Shaping a nanobody against a plasmid stabilization protein

The target, a plasmid stabilization protein from Flavobacterium sp.: MEIIFMNSYLRALKKIKNADLILDLNKAIENVENAVTFSEILNVKKLSGFSNCYRIKVNNYRIGLVLDNNVITFVQFEHRKDIYKKFP

The starting nanobody: QVQLQESGGGLVQAGGSLRLSCAASERTYSILAMGWFRQGPGKEREFAAAIKLASGSTYYADSVKGRFTISRDNDKNTVYLQMNSLKPDDTAVYYCAAINSSRGDIITTADSYKYWGQGTQVTVSS

Predicted complex (target, then binder):
Amino acid sequence: MEIIFMNSYLRALKKIKNADLILDLNKAIENVENAVTFSEILNVKKLSGFSNCYRIKVNNYRIGLVLDNNVITFVQFEHRKDIYKKFP
Amino acid sequence: QVQLQESGGGLVQAGGSLRLSCAASERTYSILAMGWFRQGPGKEREFAAAIKLASGSTYYADSVKGRFTISRDNDKNTVYLQMNSLKPDDTAVYYCAAINSSRGDIITTADSYKYWGQGTQVTVSS
Repeated sequence: MEIIFMNSYLRALKKIKNADLILDLNKAIENVENAVTFSEILNVKKLSGFSNCYRIKVNNYRIGLVLDNNVITFVQFEHRKDIYKKFP
Repeated sequence: QVQLQESGGGLVQAGGSLRLSCAASERTYSILAMGWFRQGPGKEREFAAAIKLASGSTYYADSVKGRFTISRDNDKNTVYLQMNSLKPDDTAVYYCAAINSSRGDIITTADSYKYWGQGTQVTVSS
């Protein structure tokens, strides 16, 4: 599936210093790119109360996603305790 | 900010080969695709090749298919363009570029790319 990185996601990446987290993030991105359908994406959950908003779990972090016309936009990246303060 | 540095350009005889390299200053997880664009004398900048950094999927302009091969080394944040069977028409400044999207319709379009190198000259003599 095709991906877009929003500036909010890119800004959040500046905080990453952990090599293992970087490796797991790259694996999550690869999983999304290789998926033919949205249901093939691992560690994804829909956010209740919002249309087309999802998250992917990466260790103790979460990627906030929006799905539109088979394009997946990475909107936010944050620790599980903080992700829902900023996303959706 | 992503910074891109090309290397490997030079003078080569027709039928020869060159390998271009492009090193990115940031980890590949902040960009989704890298590509090569070229501008020949008196011509517009045109797409040559691109690669999706996560999946490794490749795209080529018809004019270079079968002769050029794009590849990546994510551990070095570097992409390569192996150029074989070079022709005088391949003479151009080759630009490395990077983008934060993996959409197939935009990774071949120069105007969609956010980050650009300074370019490296490739000259193919007859």

The site combines a strand near the target's N-terminus, carrying I3, I4 and F5, with a helical surface carrying the hydrophobic L10, L13, I22, L25 and I29 and the acidic E30 and E33. The nanobody's CDR3 runs along the strand, while CDR1 and CDR2 reach the helices. Residues are numbered sequentially along each chain, without antibody numbering, and all substitutions are in the binder. Every structure and outcome here is computed from modelled interfaces, and none is measured.

The first step, Y29->V in CDR1, is predicted to weaken binding relative to the starting design. The tyrosine rests against the target's L13, I22 and L25, whereas the valine variant has no reliable pose. The shorter side chain probably fills this hydrophobic patch less well, and the start remains the running best.

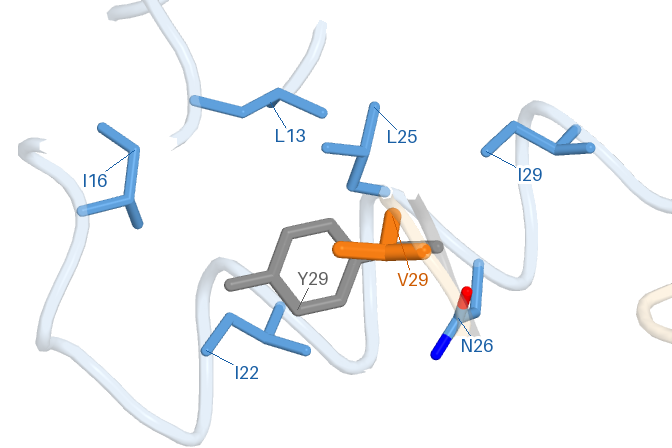
Y29->V near the target's L13, I22 and L25, with the old side chain gray, the new one orange and target residues blue. Throughout, dashed lines are the polar contacts of just the one model drawn; the text counts only contacts that most of the models share.

The second step pairs S101->W with R103->K in CDR3 and comes out far behind in the prediction. S101 hydrogen-bonds to the target's I3 backbone, and R103 lies against its E2, I4 and V71. The variant cannot be placed with confidence. Lost hydrogen bonding, added bulk or altered packing could each be responsible.

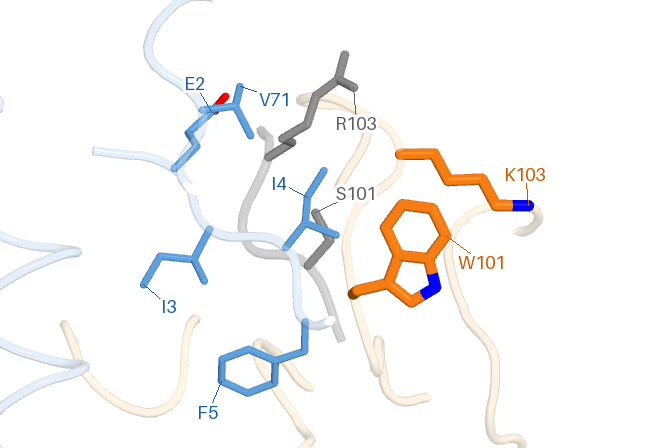
S101->W and R103->K, laid onto the earlier pose beside the target's E2, I3, I4 and V71.

Next, S55->D in CDR2 is predicted to destabilize the complex greatly. Serine hydrogen-bonds to the target's E33 through both backbone and side chain. Aspartate, which yields no dependable pose, would replace a hydroxyl donor with a negative charge facing another, so repulsion is a likely cause.

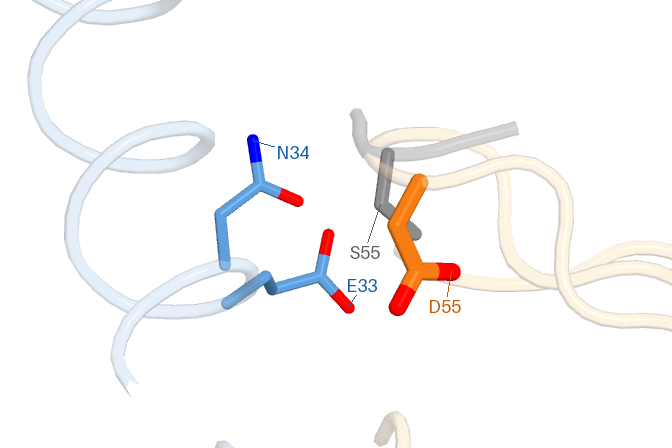
S55->D beside the target's E33 and N34.

Y29->D, in the fourth step, is predicted to weaken binding sharply. The binding geometry becomes uncertain, and the loss exceeds that with valine. Aspartate presumably both gives up the ring's packing and brings a charge to the target's nonpolar L13, I22 and L25.

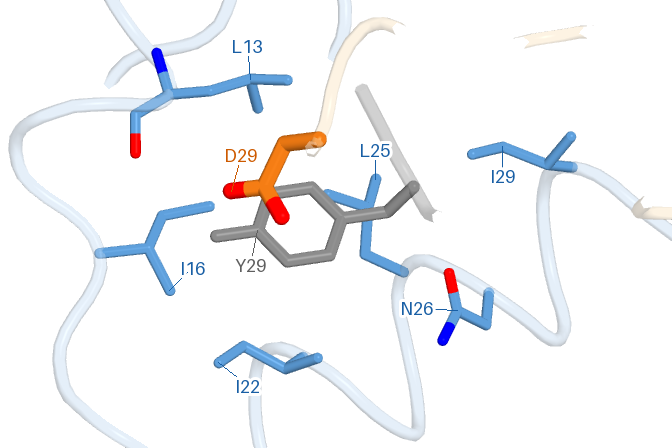
Y29->D, laid onto the earlier pose near the target's L13, I22 and L25.

The fifth step combines Y29->V with A54->F in CDR2, and the pair is predicted to stabilize the complex. V29 only grazes the patch that tyrosine covered. F54 keeps alanine's contacts with the target's I29, E30 and E33 and extends to N26. Since valine alone falls behind, the gain points to phenylalanine, probably because its ring covers more of the helix. Both substitutions enter the running best.

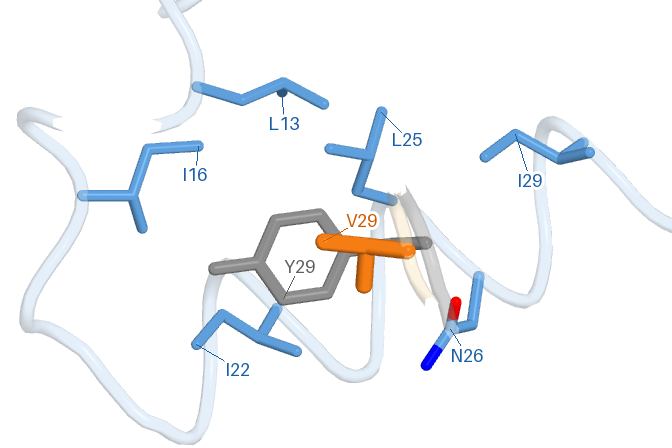
Y29->V, one substitution of the pair, near the target's L13, I22, N26 and I29.

With I106->V in CDR3, the design comes out ahead in the prediction. Neither side chain touches the target consistently, so the contacts do not explain the gain. V106 is carried forward.

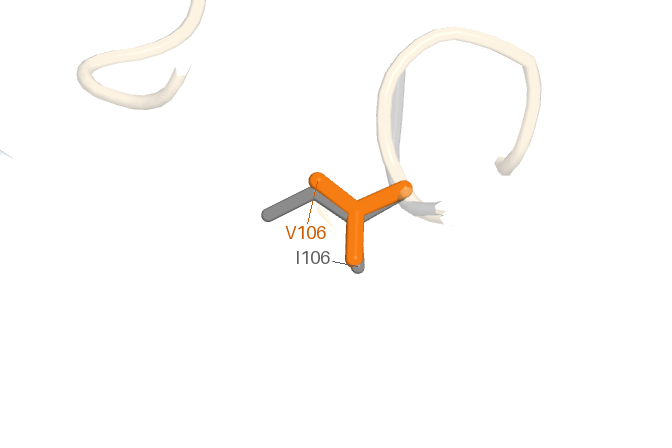
I106->V, with no target residue close enough to be drawn.

The seventh step, S102->N in CDR3, is predicted to weaken binding. Serine pairs backbone to backbone with the target's I3, and also hydrogen-bonds to the I3 backbone and E33 through its hydroxyl. Asparagine keeps equivalent bonds and reaches the target's M1 and E2, while the binder's R103 gains a salt bridge to E2 and its K114 a hydrogen bond to N7. These added contacts leave the loss unexplained, and serine stays.

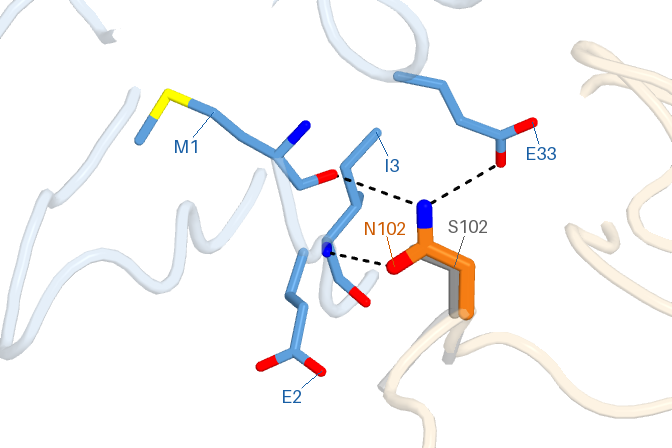
S102->N among the target's M1, E2, I3 and E33.

S30->E in CDR1 and R103->T together fall far behind in the prediction. S30 brushes the target's F5, L10 and L13, and R103 covers its E2, I4 and V71. The variant has no settled pose. Glutamate may suit that hydrophobic surface poorly, and threonine may lack arginine's reach, but the effects cannot be separated.

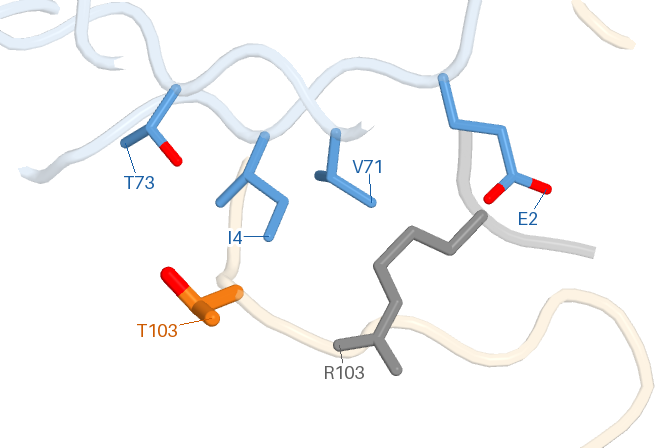
R103->T, laid onto the earlier pose near the target's E2, I4 and V71.

In the ninth step, N100->H in CDR3 is predicted to destabilize the complex severely. Asparagine pairs its backbone with the target's F5 and nestles against F5 and L10. Histidine gives no trustworthy pose, perhaps because its larger ring crowds the place where the two backbones meet.

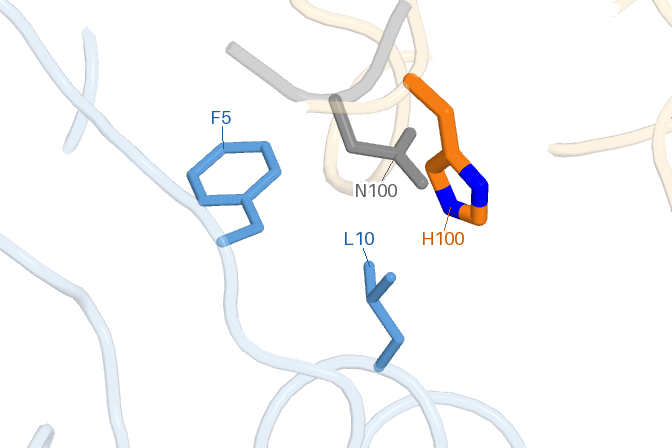
N100->H beside the target's F5 and L10.

Combining K52->R in CDR2 with S102->V is predicted to weaken binding greatly, and leaves the pose unresolved. K52 lies against the target's E33, to which S102 hydrogen-bonds. Arginine keeps the charge with a bulkier tip, while valine removes the hydroxyl. Either could disturb the arrangement around E33.

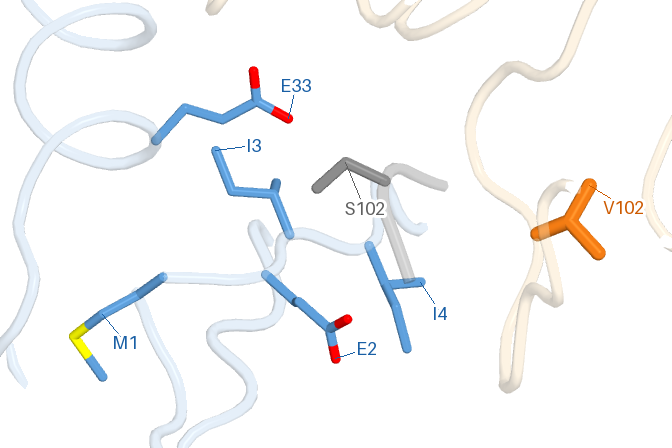
S102->V, laid onto the earlier pose near the target's I3 and E33.

The eleventh step, S30->L with A110->P in CDR3, is predicted to strengthen binding. Where serine made only glancing contact, leucine settles against the target's L10, L13 and K14. The binder's V29 now packs against L13 and I22, and its L32 reaches I4. Position 110 has no lasting target contact before or after. Better hydrophobic coverage is a plausible cause, although proline may contribute by stiffening the loop. Both join the running best.

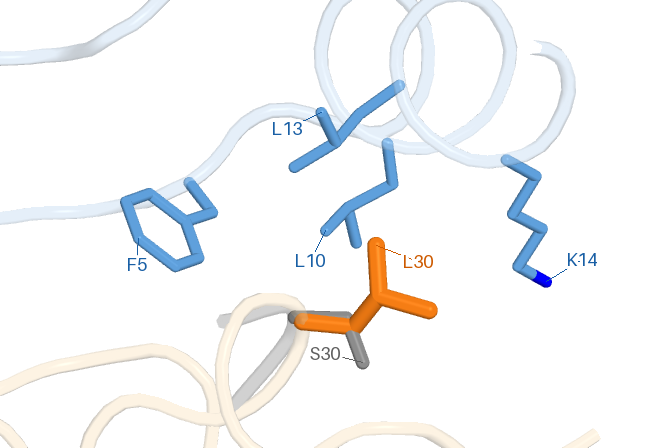
S30->L beside the target's F5, L10, L13 and K14.

S102->W then comes out far behind in the prediction. Serine's hydrogen bonds to the target's I3 and E33 give way to an uncertain pose. An indole is probably too large for this spot and cannot reproduce the hydroxyl's geometry.

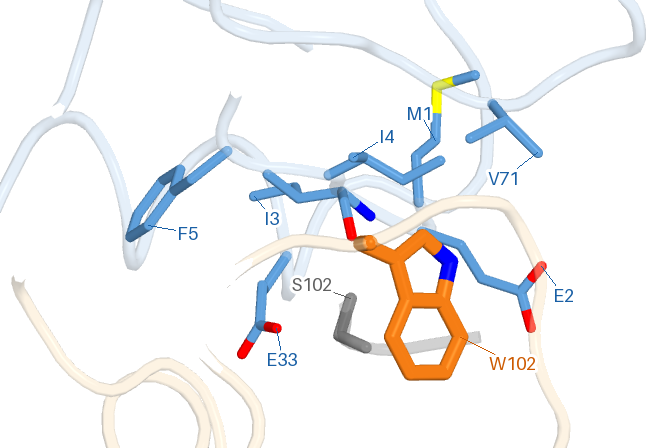
S102->W, laid onto the earlier pose near the target's I3, F5 and E33.

The thirteenth step makes S101->L and R103->W, with a large predicted destabilization of the complex. S101 lightly touches the target's I3 and I4, and R103 rests on its E2 and V71. The variant finds no convincing placement. Added bulk along the strand may be the cause, as may the loss of positive charge near E2.

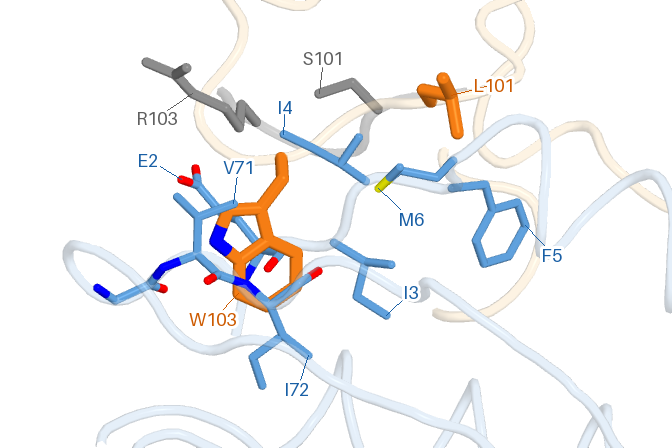
S101->L and R103->W, laid onto the earlier pose near the target's E2, I3, I4 and V71.

R27->W in CDR1, together with F54->M, is predicted to weaken binding considerably. Arginine hydrogen-bonds to the backbone of the target's L13 and I16, whereas tryptophan makes no persistent contact. Methionine keeps phenylalanine's contact with I29 but trades F5 and N26 for E30 and E33. The binder's V29, L30 and L32 also lose some packing, which new contacts from N100 and S101 apparently fail to offset. Neither substitution can be blamed alone.

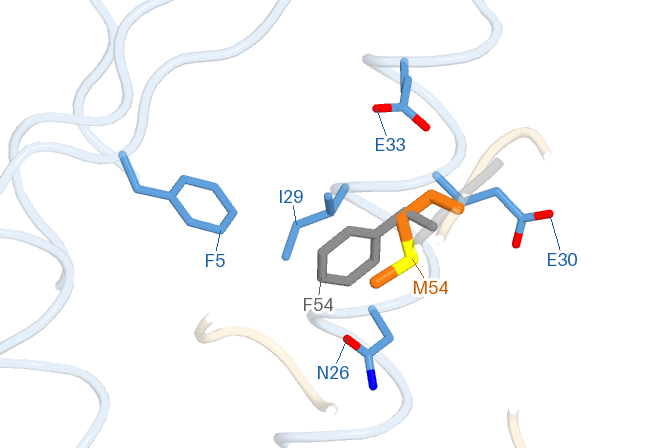
F54->M near the target's F5, N26, I29, E30 and E33.

S102->A, in the fifteenth step, lands far behind in the prediction, with no well-defined pose. Alanine removes only the hydroxyl that bonds to the target's I3 and E33, so crowding is an unlikely explanation. Asparagine keeps such bonds and loses less, which suggests that this position needs a hydrogen-bond donor, preferably of serine's size.

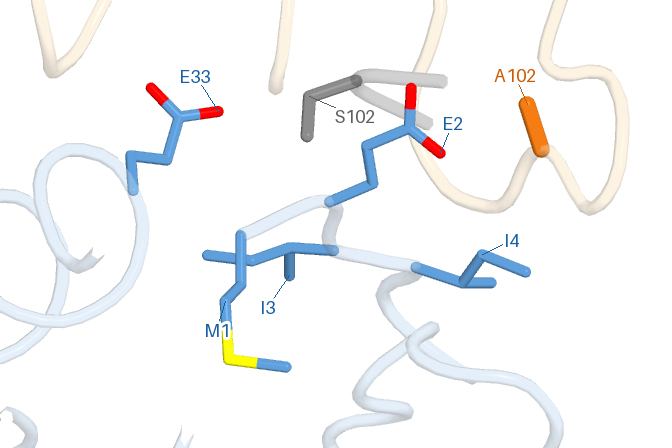
S102->A, laid onto the earlier pose near the target's I3 and E33.

The sixteenth step, L32->A in CDR1, is predicted to stabilize the complex. Leucine touches the target's I3, I4 and F5. Alanine keeps I3 and F5, and the binder's S101 regains its hydrogen bond to the I3 backbone. The smaller side chain may let CDR3 sit more comfortably against the strand, and it is kept.

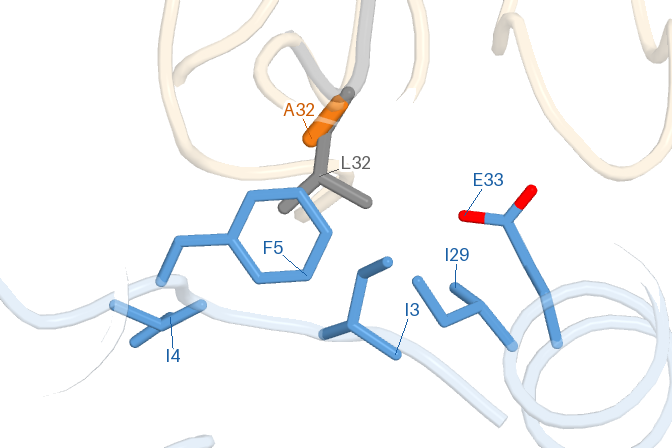
L32->A beside the target's I3, I4 and F5.

The best design overall carries Y29->V, S30->L, L32->A, A54->F, I106->V and A110->P. It has a confidently modelled interface and comes out far ahead of the start in the prediction.

Its sequence: QVQLQESGGGLVQAGGSLRLSCAASERTVLIAAMGWFRQGPGKEREFAAAIKLFSGSTYYADSVKGRFTISRDNDKNTVYLQMNSLKPDDTAVYYCAAINSSRGDVITTPDSYKYWGQGTQVTVSS

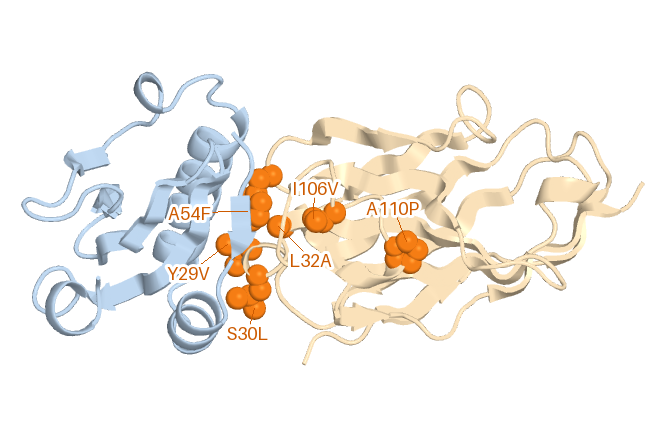
The final complex, with the target pale blue, the binder pale orange and side chains that differ from the start as orange spheres.

The predictions favor a binder that pairs its CDR3 backbone with the target's I3 and F5, using compact polar residues at N100, S101 and S102. The clearest preference is for serine at 102, whose hydroxyl bridges the target's I3 backbone and E33. The binder's S55 also donates to E33, with K52 alongside. R103 covers the target's E2, I4 and V71, and R27 bonds to its I16 backbone, although these arginines and K52 are only ever replaced alongside other substitutions.

On the helices, the predictions favor hydrophobic coverage: an aromatic ring at binder position 54 over the target's I29, leucine at 30 against L10 and L13, and a nonpolar side chain at 29, where valine comes out ahead only in combination. Alanine is preferred to leucine at 32, beside the strand. The predictions disfavor acidic residues at 29 and 55, bulky side chains at 100 through 102, and loss of the hydroxyl at 102.